Sequence variants of an antibody Fv against a DUF2797 domain-containing protein

The starting design was an antibody Fv, modelled with loops from both its heavy and light chains against the strands and loops of a DUF2797 domain-containing protein from Bacillales. All structures, and all judgments of whether an edit strengthened, weakened or maintained binding, came from computation rather than measurement.

Target sequence: MLQCPNCRGKDIGKIGSQQYYCWNCFIELSISDNNELAVHQIEADGSLSSLNDLFTDDERRIQW

Starting design: VH: EVQLVQSGAEVKKPGSSVKVSCKASGGTFLTYYISWVRQAPGQGLEWMGGIAPHYGTPNYAQKFQGRVTITADESTSTAYMELSSLRSEDTAVYYCARQSITNPDEPPSWGQGTLVTVSS VL: NFMLTQPHSVSESPGKTVTISCTRSSGSIGDKLVYWYQQRPGSAPTTVIYRNNQRPSGVPDRFSGSIDSSSNSASLTISGLKTEDEADYYCQSSDSHNEEFVFGGGTKLTVL

Predicted structure:
């Protein structure tokens, strides 16, 4: 079960093939090939802006 | 004032399919999660599935897996729900609802509902 | 998977306060956001509480939502009851795997 790297909450919904969404923080989470979460903000036009630089490698590591 | 407008009532025979549309106005369609919820006469609300239109991968309730198909058309800001192999138990009002995925201060909103009657 | 259990019906007099419970059968109620919907006869549902305790614009402040981790439940509280509050009320949350949304069975509120 995925947890949000920002709030550590579990209210994570699937919105794409390997894309998830934190309903608490309103951020998108993608599972990357290196077993890490790529974190994005969904913009008003639907485009994605990376938030990875706001998190450490440990915070973005997938914990099952 | 933000509106979800659904297609009109339908009468269907058992074994057929129905496709209900839900057209969104107001706001950006790509920033919403669209759910489909049904309500049989005198019964409660039952979640069927949903989709984030930009991503295109629907989620389905297990009860409806294999019979329901949920799609979205970004160019027309319209979501669709198709239910196949209809039975009399599928007689219900079908609602769409939307939830913002970008604005925590926007509450969910609901379409007006579409009555689907399945009779022989 | 899991259920959200609500009382089938509640009734109370105008001006009084009613609380409608929504008890989660498995998993923690606090892990998933809870939503509350009002449905008047013949009408589509409308949102009265979202994100556990937030009130939409236009919903009177006599409607409030809360979470109680000890009973693993959410509650909708309506104070100063009015006859227009007579409706069905549904809670909603998501399953532990975030693949489905689930509604409670619904509560018919009668204002006598």
């Amino acid at each position: 079960m995925l947890q949000c790297p920002n709030c550590r909450g579990k209210d994570i919904g699937k919105i794409g093939s390997q894309q998830y969404y934190c309903w608490n923080c309103f951020i998108e989470l993608s599972i990357s090939d290196n077993n890490e979460l790529a974190v994005h903000q969904i913009e008003a036009d639907g485009s994605l802006s990376s938030l990875n630089d706001l998190f450490t490698d440990d915070e973005r590591r997938i914990q099952w | 004032e933000v509106q979800l407008v659904q297609s009109g009532a339908e009468v269907k025979k058992p074994g057929s399919s129905v496709k209900v549309s839900c057209k969104a106005s107001g706001g950006t369609f790509l920033t919403y999660y669209i759910s489909w919820v049904r309500q049989a006469p005198g019964q409660g609300l039952e979640w069927m599935g949903g989709i984030a239109p930009h991503y295109g991968t629907p989620n389905y309730a297990q009860k409806f897996q294999g019979r329901v198909t949920i799609t979205a058309d970004e160019s027309t800001s319209t979501a669709y729900m198709e239910l196949s192999s209809l039975r009399s138990e599928d007689t219900a009002v079908y609602y769409c609802a939307r939830q913002s995925i970008t604005n925590p201060d926007e509450p969910p909103s609901w379409g007006q509902g579409t009555l689907v009657t399945v009779s022989s | 998977n899991f259920m959200l259990t609500q009382p089938h019906s509640v009734s109370e007099s105008p001006g009084k306060t009613v609380t409608i419970s929504c008890t989660r059968s498995s998993g923690s109620i606090g892990d998933k956001l809870v939503y509350w919907y009002q449905q008047r006869p013949g009408s589509a549902p409308t949102t009265v509480i979202y994100r556990n305790n937030q009130r939409p614009s236009g919903v009177p402040d006599r409607f409030s939502g809360s979470i109680d981790s000890s009973s693993n439940s959410a509650s909708l509280t309506i104070s100063g009851l009015k006859t227009e509050d007579e409706a069905d009320y549904y809670c909603q949350s998501s399953d532990s795997h975030n693949e489905e949304f689930v509604f409670g069975g619904g509560t018919k509120l009668t204002v006598l």

Residues are numbered sequentially along each chain, not by an antibody scheme, and those not labelled heavy or light belong to the target. At the centre of the interface, heavy I101 lay against Y21, W23 and I42, while heavy Y33, heavy Q99 and light L33 also surrounded W23. CDR-H2 covered I15, G16 and Q19, and CDR-L1 met the charged pair K10 and D11. Each step was made from, and compared with, the best design so far, called the incumbent.

Step 1. Heavy T57A shortened a CDR-H2 residue resting on G16, and light D31I replaced a CDR-L1 aspartate that formed a salt bridge with K10. Predicted affinity was about the same, and the incumbent stayed. The alanine still touched G16 and the isoleucine lay against K10, suggesting that nonpolar contact could stand in for the charge pair.

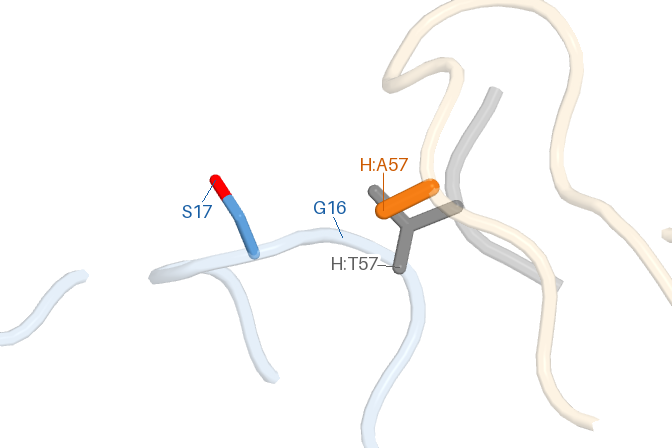
Heavy T57A is shown near G16 and S17, with the old side chain gray, the new one orange and target residues blue. Each close-up shows one of several predicted models, with close polar atoms joined by dashes; the discussion ignores those that don't recur across predictions.

Step 2. Heavy T102M changed a CDR-H3 contact with I42, and light R51V removed a CDR-L2 arginine that touched F26 and hydrogen-bonded to the W23 backbone. The variant scored about level with the incumbent and was not kept. The valine made no consistent contact, but the methionine reached E43 and A44, heavy L30 met D45, and heavy Y55 traded Q19 for G46 and L48. Gains and losses may have cancelled.

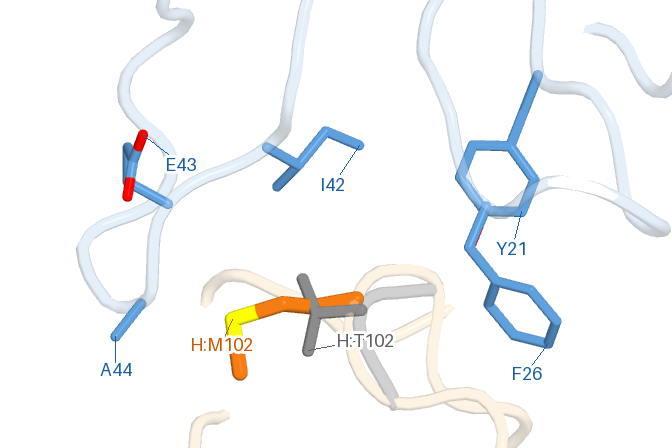
Heavy T102M is shown with Y21, F26, I42, E43 and A44.

Step 3. In CDR-H3, heavy I101V trimmed the side chain lying on Y21, W23 and I42, while heavy N103D altered one that only grazed F26. Computed binding was essentially unchanged, and neither edit was retained. Valine kept all three contacts and the backbone hydrogen bond to Y21, and the aspartate remained peripheral, which probably explained the tolerance.

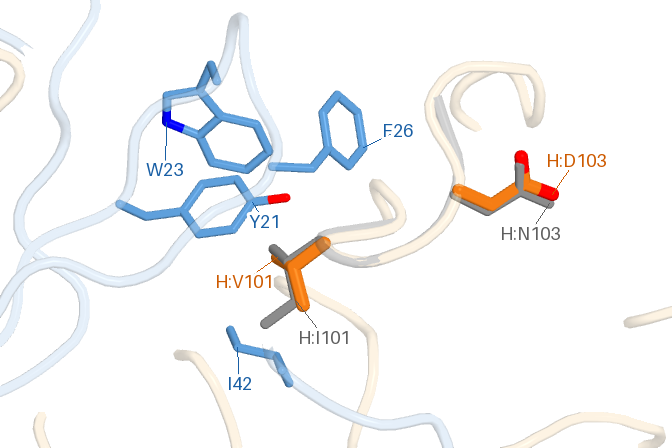
Heavy I101V and heavy N103D are shown with Y21, W23, F26 and I42.

Step 4. Heavy I101Y put an aromatic ring at the same central position, and light F101H changed a CDR-L3 residue at the fringe of W23. The pair underperformed in silico and was dropped. No reliable bound structure emerged, so contacts could not explain the result. A rigid, polar-tipped ring may have fitted poorly where isoleucine had been, but the light edit could also have contributed.

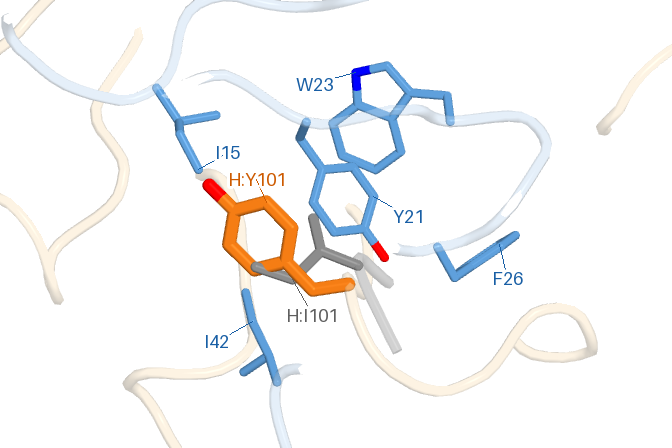
Heavy I101Y is shown with I15, Y21, W23, F26 and I42.

Step 5. Heavy T57H enlarged the residue that sat on G16. Predicted affinity held steady, leaving the incumbent in place. Histidine spread across K14, I15 and G16, so broader coverage from this position apparently added little.

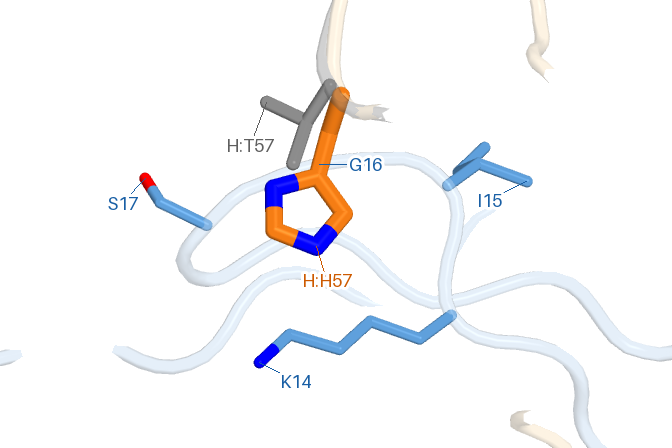
Heavy T57H is shown beside K14, I15, G16 and S17.

Step 6. Light N98H replaced a CDR-L3 asparagine that touched I12 and G13 and hydrogen-bonded to D11 and the I12 backbone. It scored on a par with the incumbent and was not adopted. The histidine had no lasting contact with the target. The lost hydrogen bonds may have been worth little more than the bonds to water that could replace them.

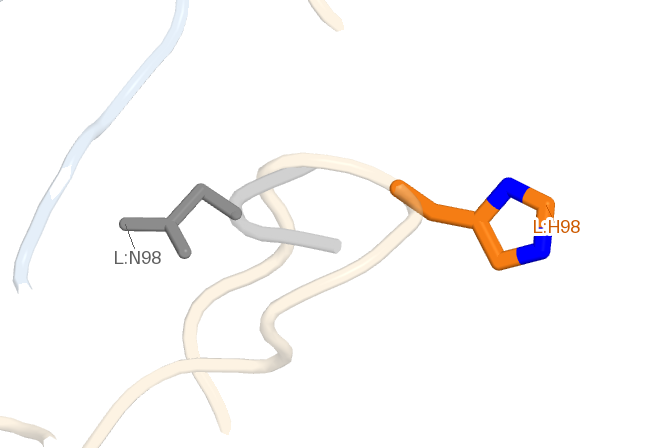
Light N98H is shown with the old binder superimposed on the new pose, and no target residue near enough to draw.

Step 7. Heavy A52G removed a CDR-H2 methyl group that rested on I15. Computed binding went down, and the alanine was retained. The variant could not be placed on the target with confidence. Loss of a small hydrophobic contact and greater backbone freedom were both plausible causes.

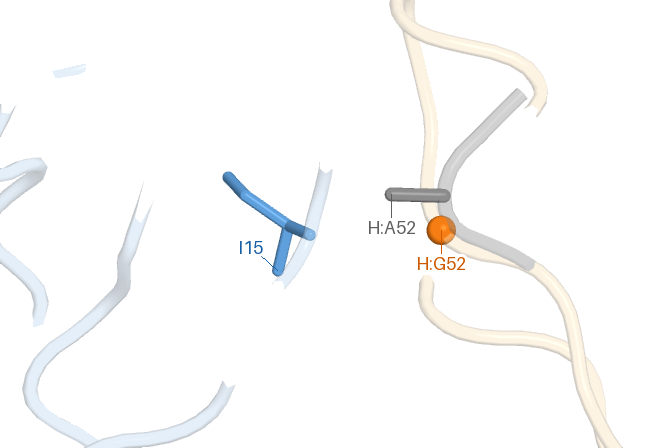
Heavy A52G is shown next to I15.

Step 8. Light K32Y exchanged a CDR-L1 lysine that lay along K10 and D11 and hydrogen-bonded to the K10 backbone. Predicted affinity increased, and the variant became the incumbent. Tyrosine kept both contacts without that bond. Light S96 gained a hydrogen bond to the K10 backbone and light E99 reached K14, while light N98 left I12. The ring probably offered a broad packing surface while removing a positive charge beside K10.

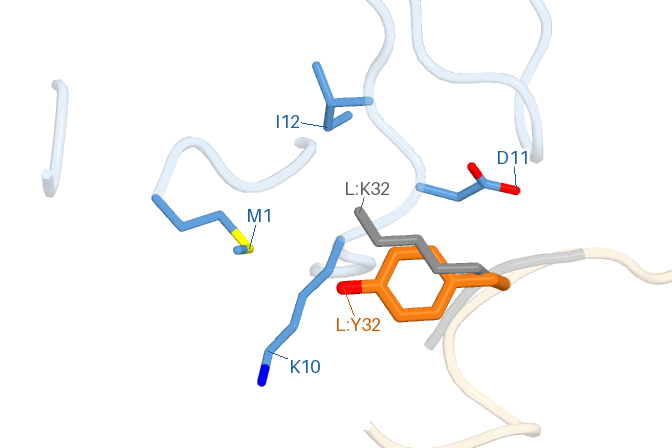
Light K32Y is shown with M1, K10, D11 and I12.

Step 9. Light E99D shortened the CDR-L3 glutamate that now touched K14. Computed binding hardly moved, so glutamate stayed. Aspartate still reached K14 with the same charge, suggesting that length mattered little here.

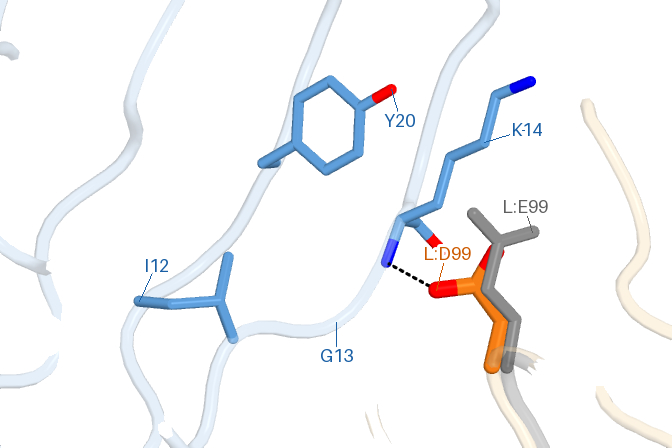
Light E99D is shown with I12, G13, K14 and Y20.

Step 10. Heavy I101L moved the branch point of the side chain set against Y21, W23 and I42. This variant outperformed the incumbent in silico and replaced it. Leucine had the same partners and the same backbone hydrogen bond to Y21, so the contacts did not explain the gain. Its shape may simply have suited this hydrophobic patch better.

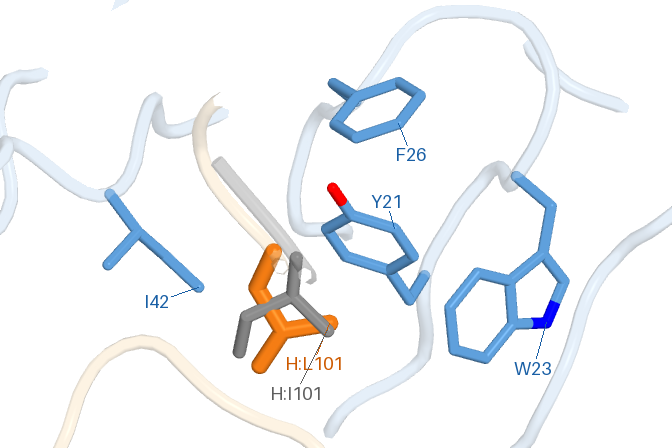
Heavy I101L is shown among Y21, W23, F26 and I42.

Step 11. Heavy T57N changed the contact with G16, and light L33S replaced a CDR-L1 leucine lying on W23 and N24. The pair was predicted to destabilize the complex and was discarded. Asparagine added a hydrogen bond to the G16 backbone, whereas serine kept only the backbone bond to D11. Light R51 lost its bonds to the W23 and N24 backbones, and light Y32 left K10. Since heavy position 57 had tolerated other residues, loss of the leucine's hydrophobic cover was the likelier cause.

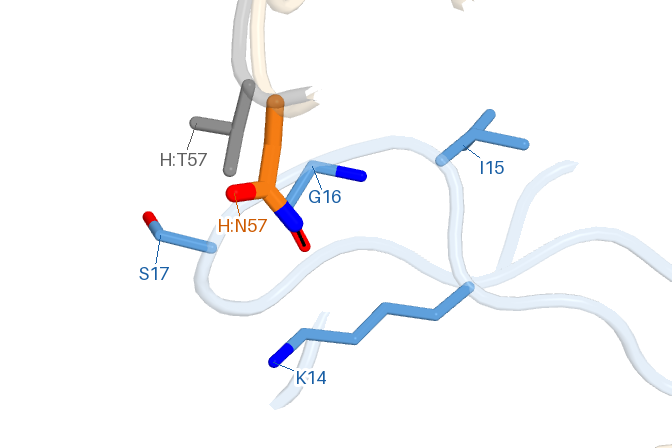
Heavy T57N is shown beside K14, I15, G16 and S17.

Step 12. Heavy Q99R introduced a charge at a CDR-H3 position touching W23, and heavy L101V shortened the leucine on Y21, W23 and I42. The variant scored far below the incumbent and was set aside. Both residues kept their partners, and light S96 lost a hydrogen bond to the I12 backbone, which seemed too little to explain the fall. Valine probably gave up leucine's advantage, and arginine may have been costly to bury beside W23.

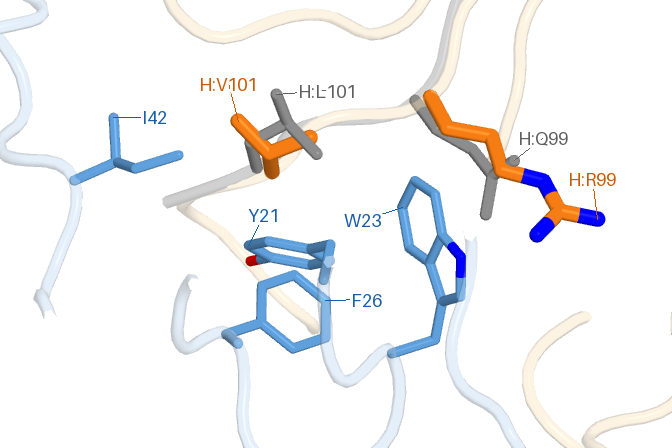
Heavy Q99R and heavy L101V are shown with Y21, W23, F26 and I42.

Step 13. Heavy Y55I replaced a CDR-H2 tyrosine that touched I15, G16 and Q19 and hydrogen-bonded to E28, while heavy Q99W enlarged the residue on W23. Computed binding went up, and both edits were carried forward. Isoleucine kept I15 and Q19, tryptophan lay on W23, and heavy H54 took up a hydrogen bond to E28 and contact with I42, although a few contacts elsewhere lapsed. Aromatic packing on W23, the rearranged CDR-H2 contacts or both could have been responsible.

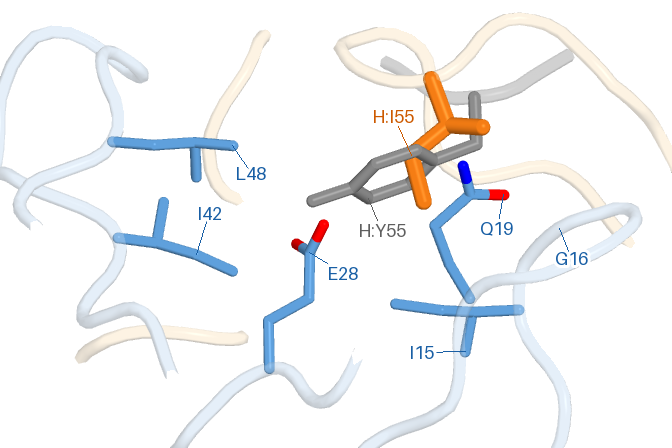
Heavy Y55I is shown with I15, G16, Q19, E28, I42 and L48.

Step 14. Heavy L101R placed a charged side chain among Y21, W23 and I42, and heavy P104N replaced the CDR-H3 proline resting on F26. Predicted affinity decreased sharply, and the incumbent stood. Arginine kept the leucine's partners and added a salt bridge with E28, while the new asparagine lost hold of F26. The bridge may not have repaid the cost of a charge in a hydrophobic patch, and losing proline may also have loosened the loop.

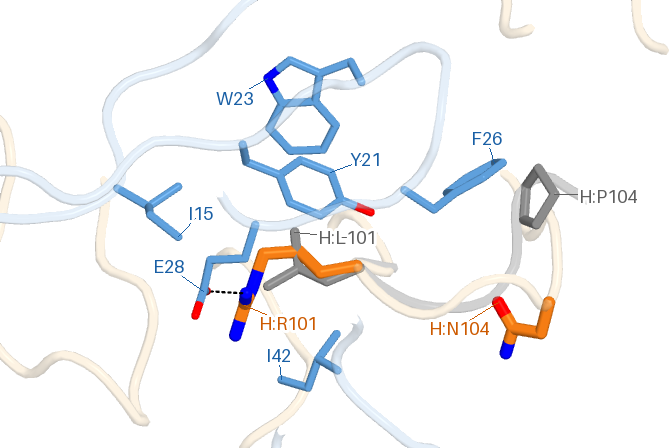
Heavy L101R and heavy P104N are shown with Y21, W23, F26, E28 and I42.

Step 15. Heavy H54L removed the CDR-H2 histidine that hydrogen-bonded to E28 and touched I42, and light E99D shortened a glutamate by then salt-bridged to K14. The combination scored below the incumbent and was not kept. Leucine touched I42 and G46 but not E28, and aspartate met K14 without the bridge. Light E99D alone had been neutral on an earlier background, which pointed to the lost E28 bond, although the bridge may also have counted.

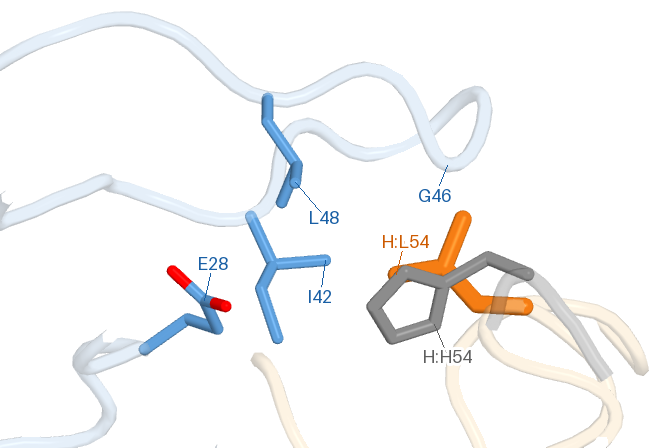
Heavy H54L is shown with E28, I42, G46 and L48.

Step 16. Heavy Y33F took the hydroxyl off a CDR-H1 ring lying against I15 and W23, and heavy P104H changed the proline on F26. Together they were predicted to stabilize the complex, giving a new incumbent. Both residues kept those partners, while light S94 hydrogen-bonded to D11 and light N98 reached Y20. Phenylalanine may have suited its nonpolar neighbours better, and histidine may have offered F26 a ring to lean on, but neither effect was isolated.

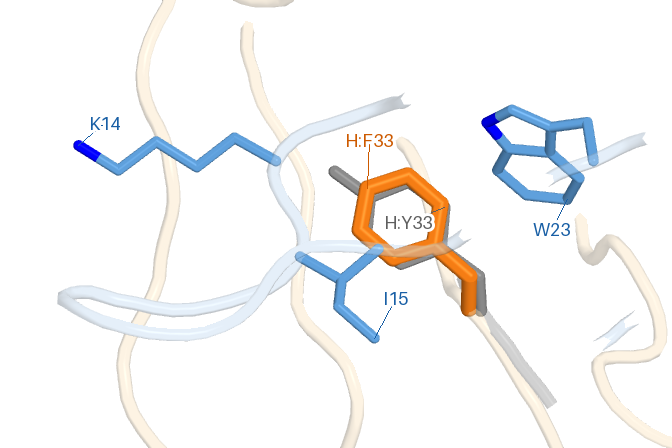
Heavy Y33F is shown with K14, I15 and W23.

Step 17. Heavy S100I enlarged a CDR-H3 serine in marginal contact with Y21 and W23, and light Y32F removed the hydroxyl from the ring on K10 and D11. The variant underperformed in silico, and neither edit was retained. Phenylalanine kept both partners, and isoleucine only brushed Y21. Despite some new contacts elsewhere, heavy F33 lost W23, heavy H104 lost F26, and light D31 no longer lay against K10. Added bulk may have displaced CDR-H3, or the hydroxyl may have mattered.

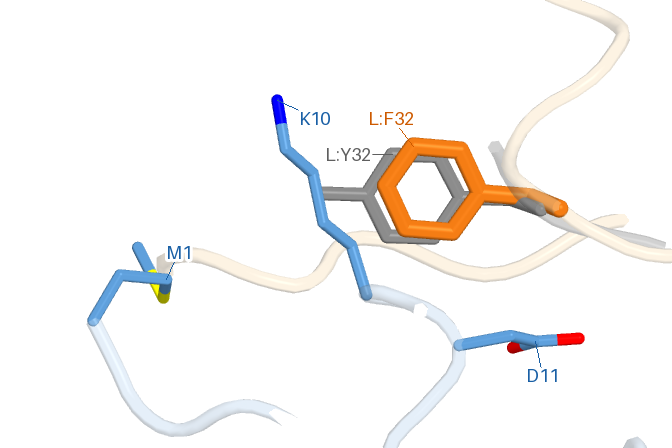
Light Y32F is shown with M1, K10 and D11.

The best design overall was the incumbent from step 16, which carried light K32Y together with heavy Y33F, Y55I, Q99W, I101L and P104H. It scored far above the starting design in predicted binding, and its interface was modelled with confidence.

Final design: VH: EVQLVQSGAEVKKPGSSVKVSCKASGGTFLTYFISWVRQAPGQGLEWMGGIAPHIGTPNYAQKFQGRVTITADESTSTAYMELSSLRSEDTAVYYCARWSLTNHDEPPSWGQGTLVTVSS VL: NFMLTQPHSVSESPGKTVTISCTRSSGSIGDYLVYWYQQRPGSAPTTVIYRNNQRPSGVPDRFSGSIDSSSNSASLTISGLKTEDEADYYCQSSDSHNEEFVFGGGTKLTVL

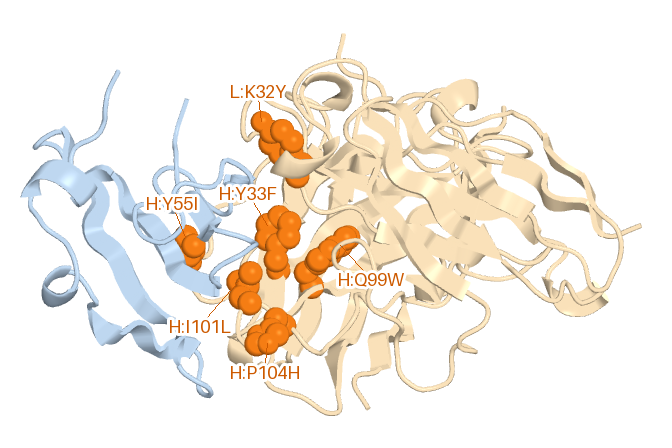
The final complex is shown with the target pale blue, the binder pale orange and the side chains that differ from the start as orange spheres.

Overall, the predictions favored uncharged, well-fitted side chains over the target patch formed by I15, Y21, W23, F26 and I42. Leucine was the preferred residue at heavy 101, with its backbone bonded to Y21. Heavy F33, heavy W99 and light L33 enclosed W23, heavy I55 covered I15, and heavy H104 met F26, although support for these came from paired edits. Alanine was preferred to glycine at heavy 52. At the polar rim, the predictions favored tyrosine over lysine at light 32, beside K10 and D11, and probably a hydrogen-bonding partner for E28 at heavy 54. Heavy 57 and light 98 and 99 tolerated the single edits tried. The disfavored variants included those with arginine at heavy 99 or 101, tyrosine at heavy 101, isoleucine at heavy 100 or serine at light 33, each tested alongside a second edit. Added contacts alone did not reliably raise computed binding, which appeared to depend more on shape and on keeping charge out of the hydrophobic centre.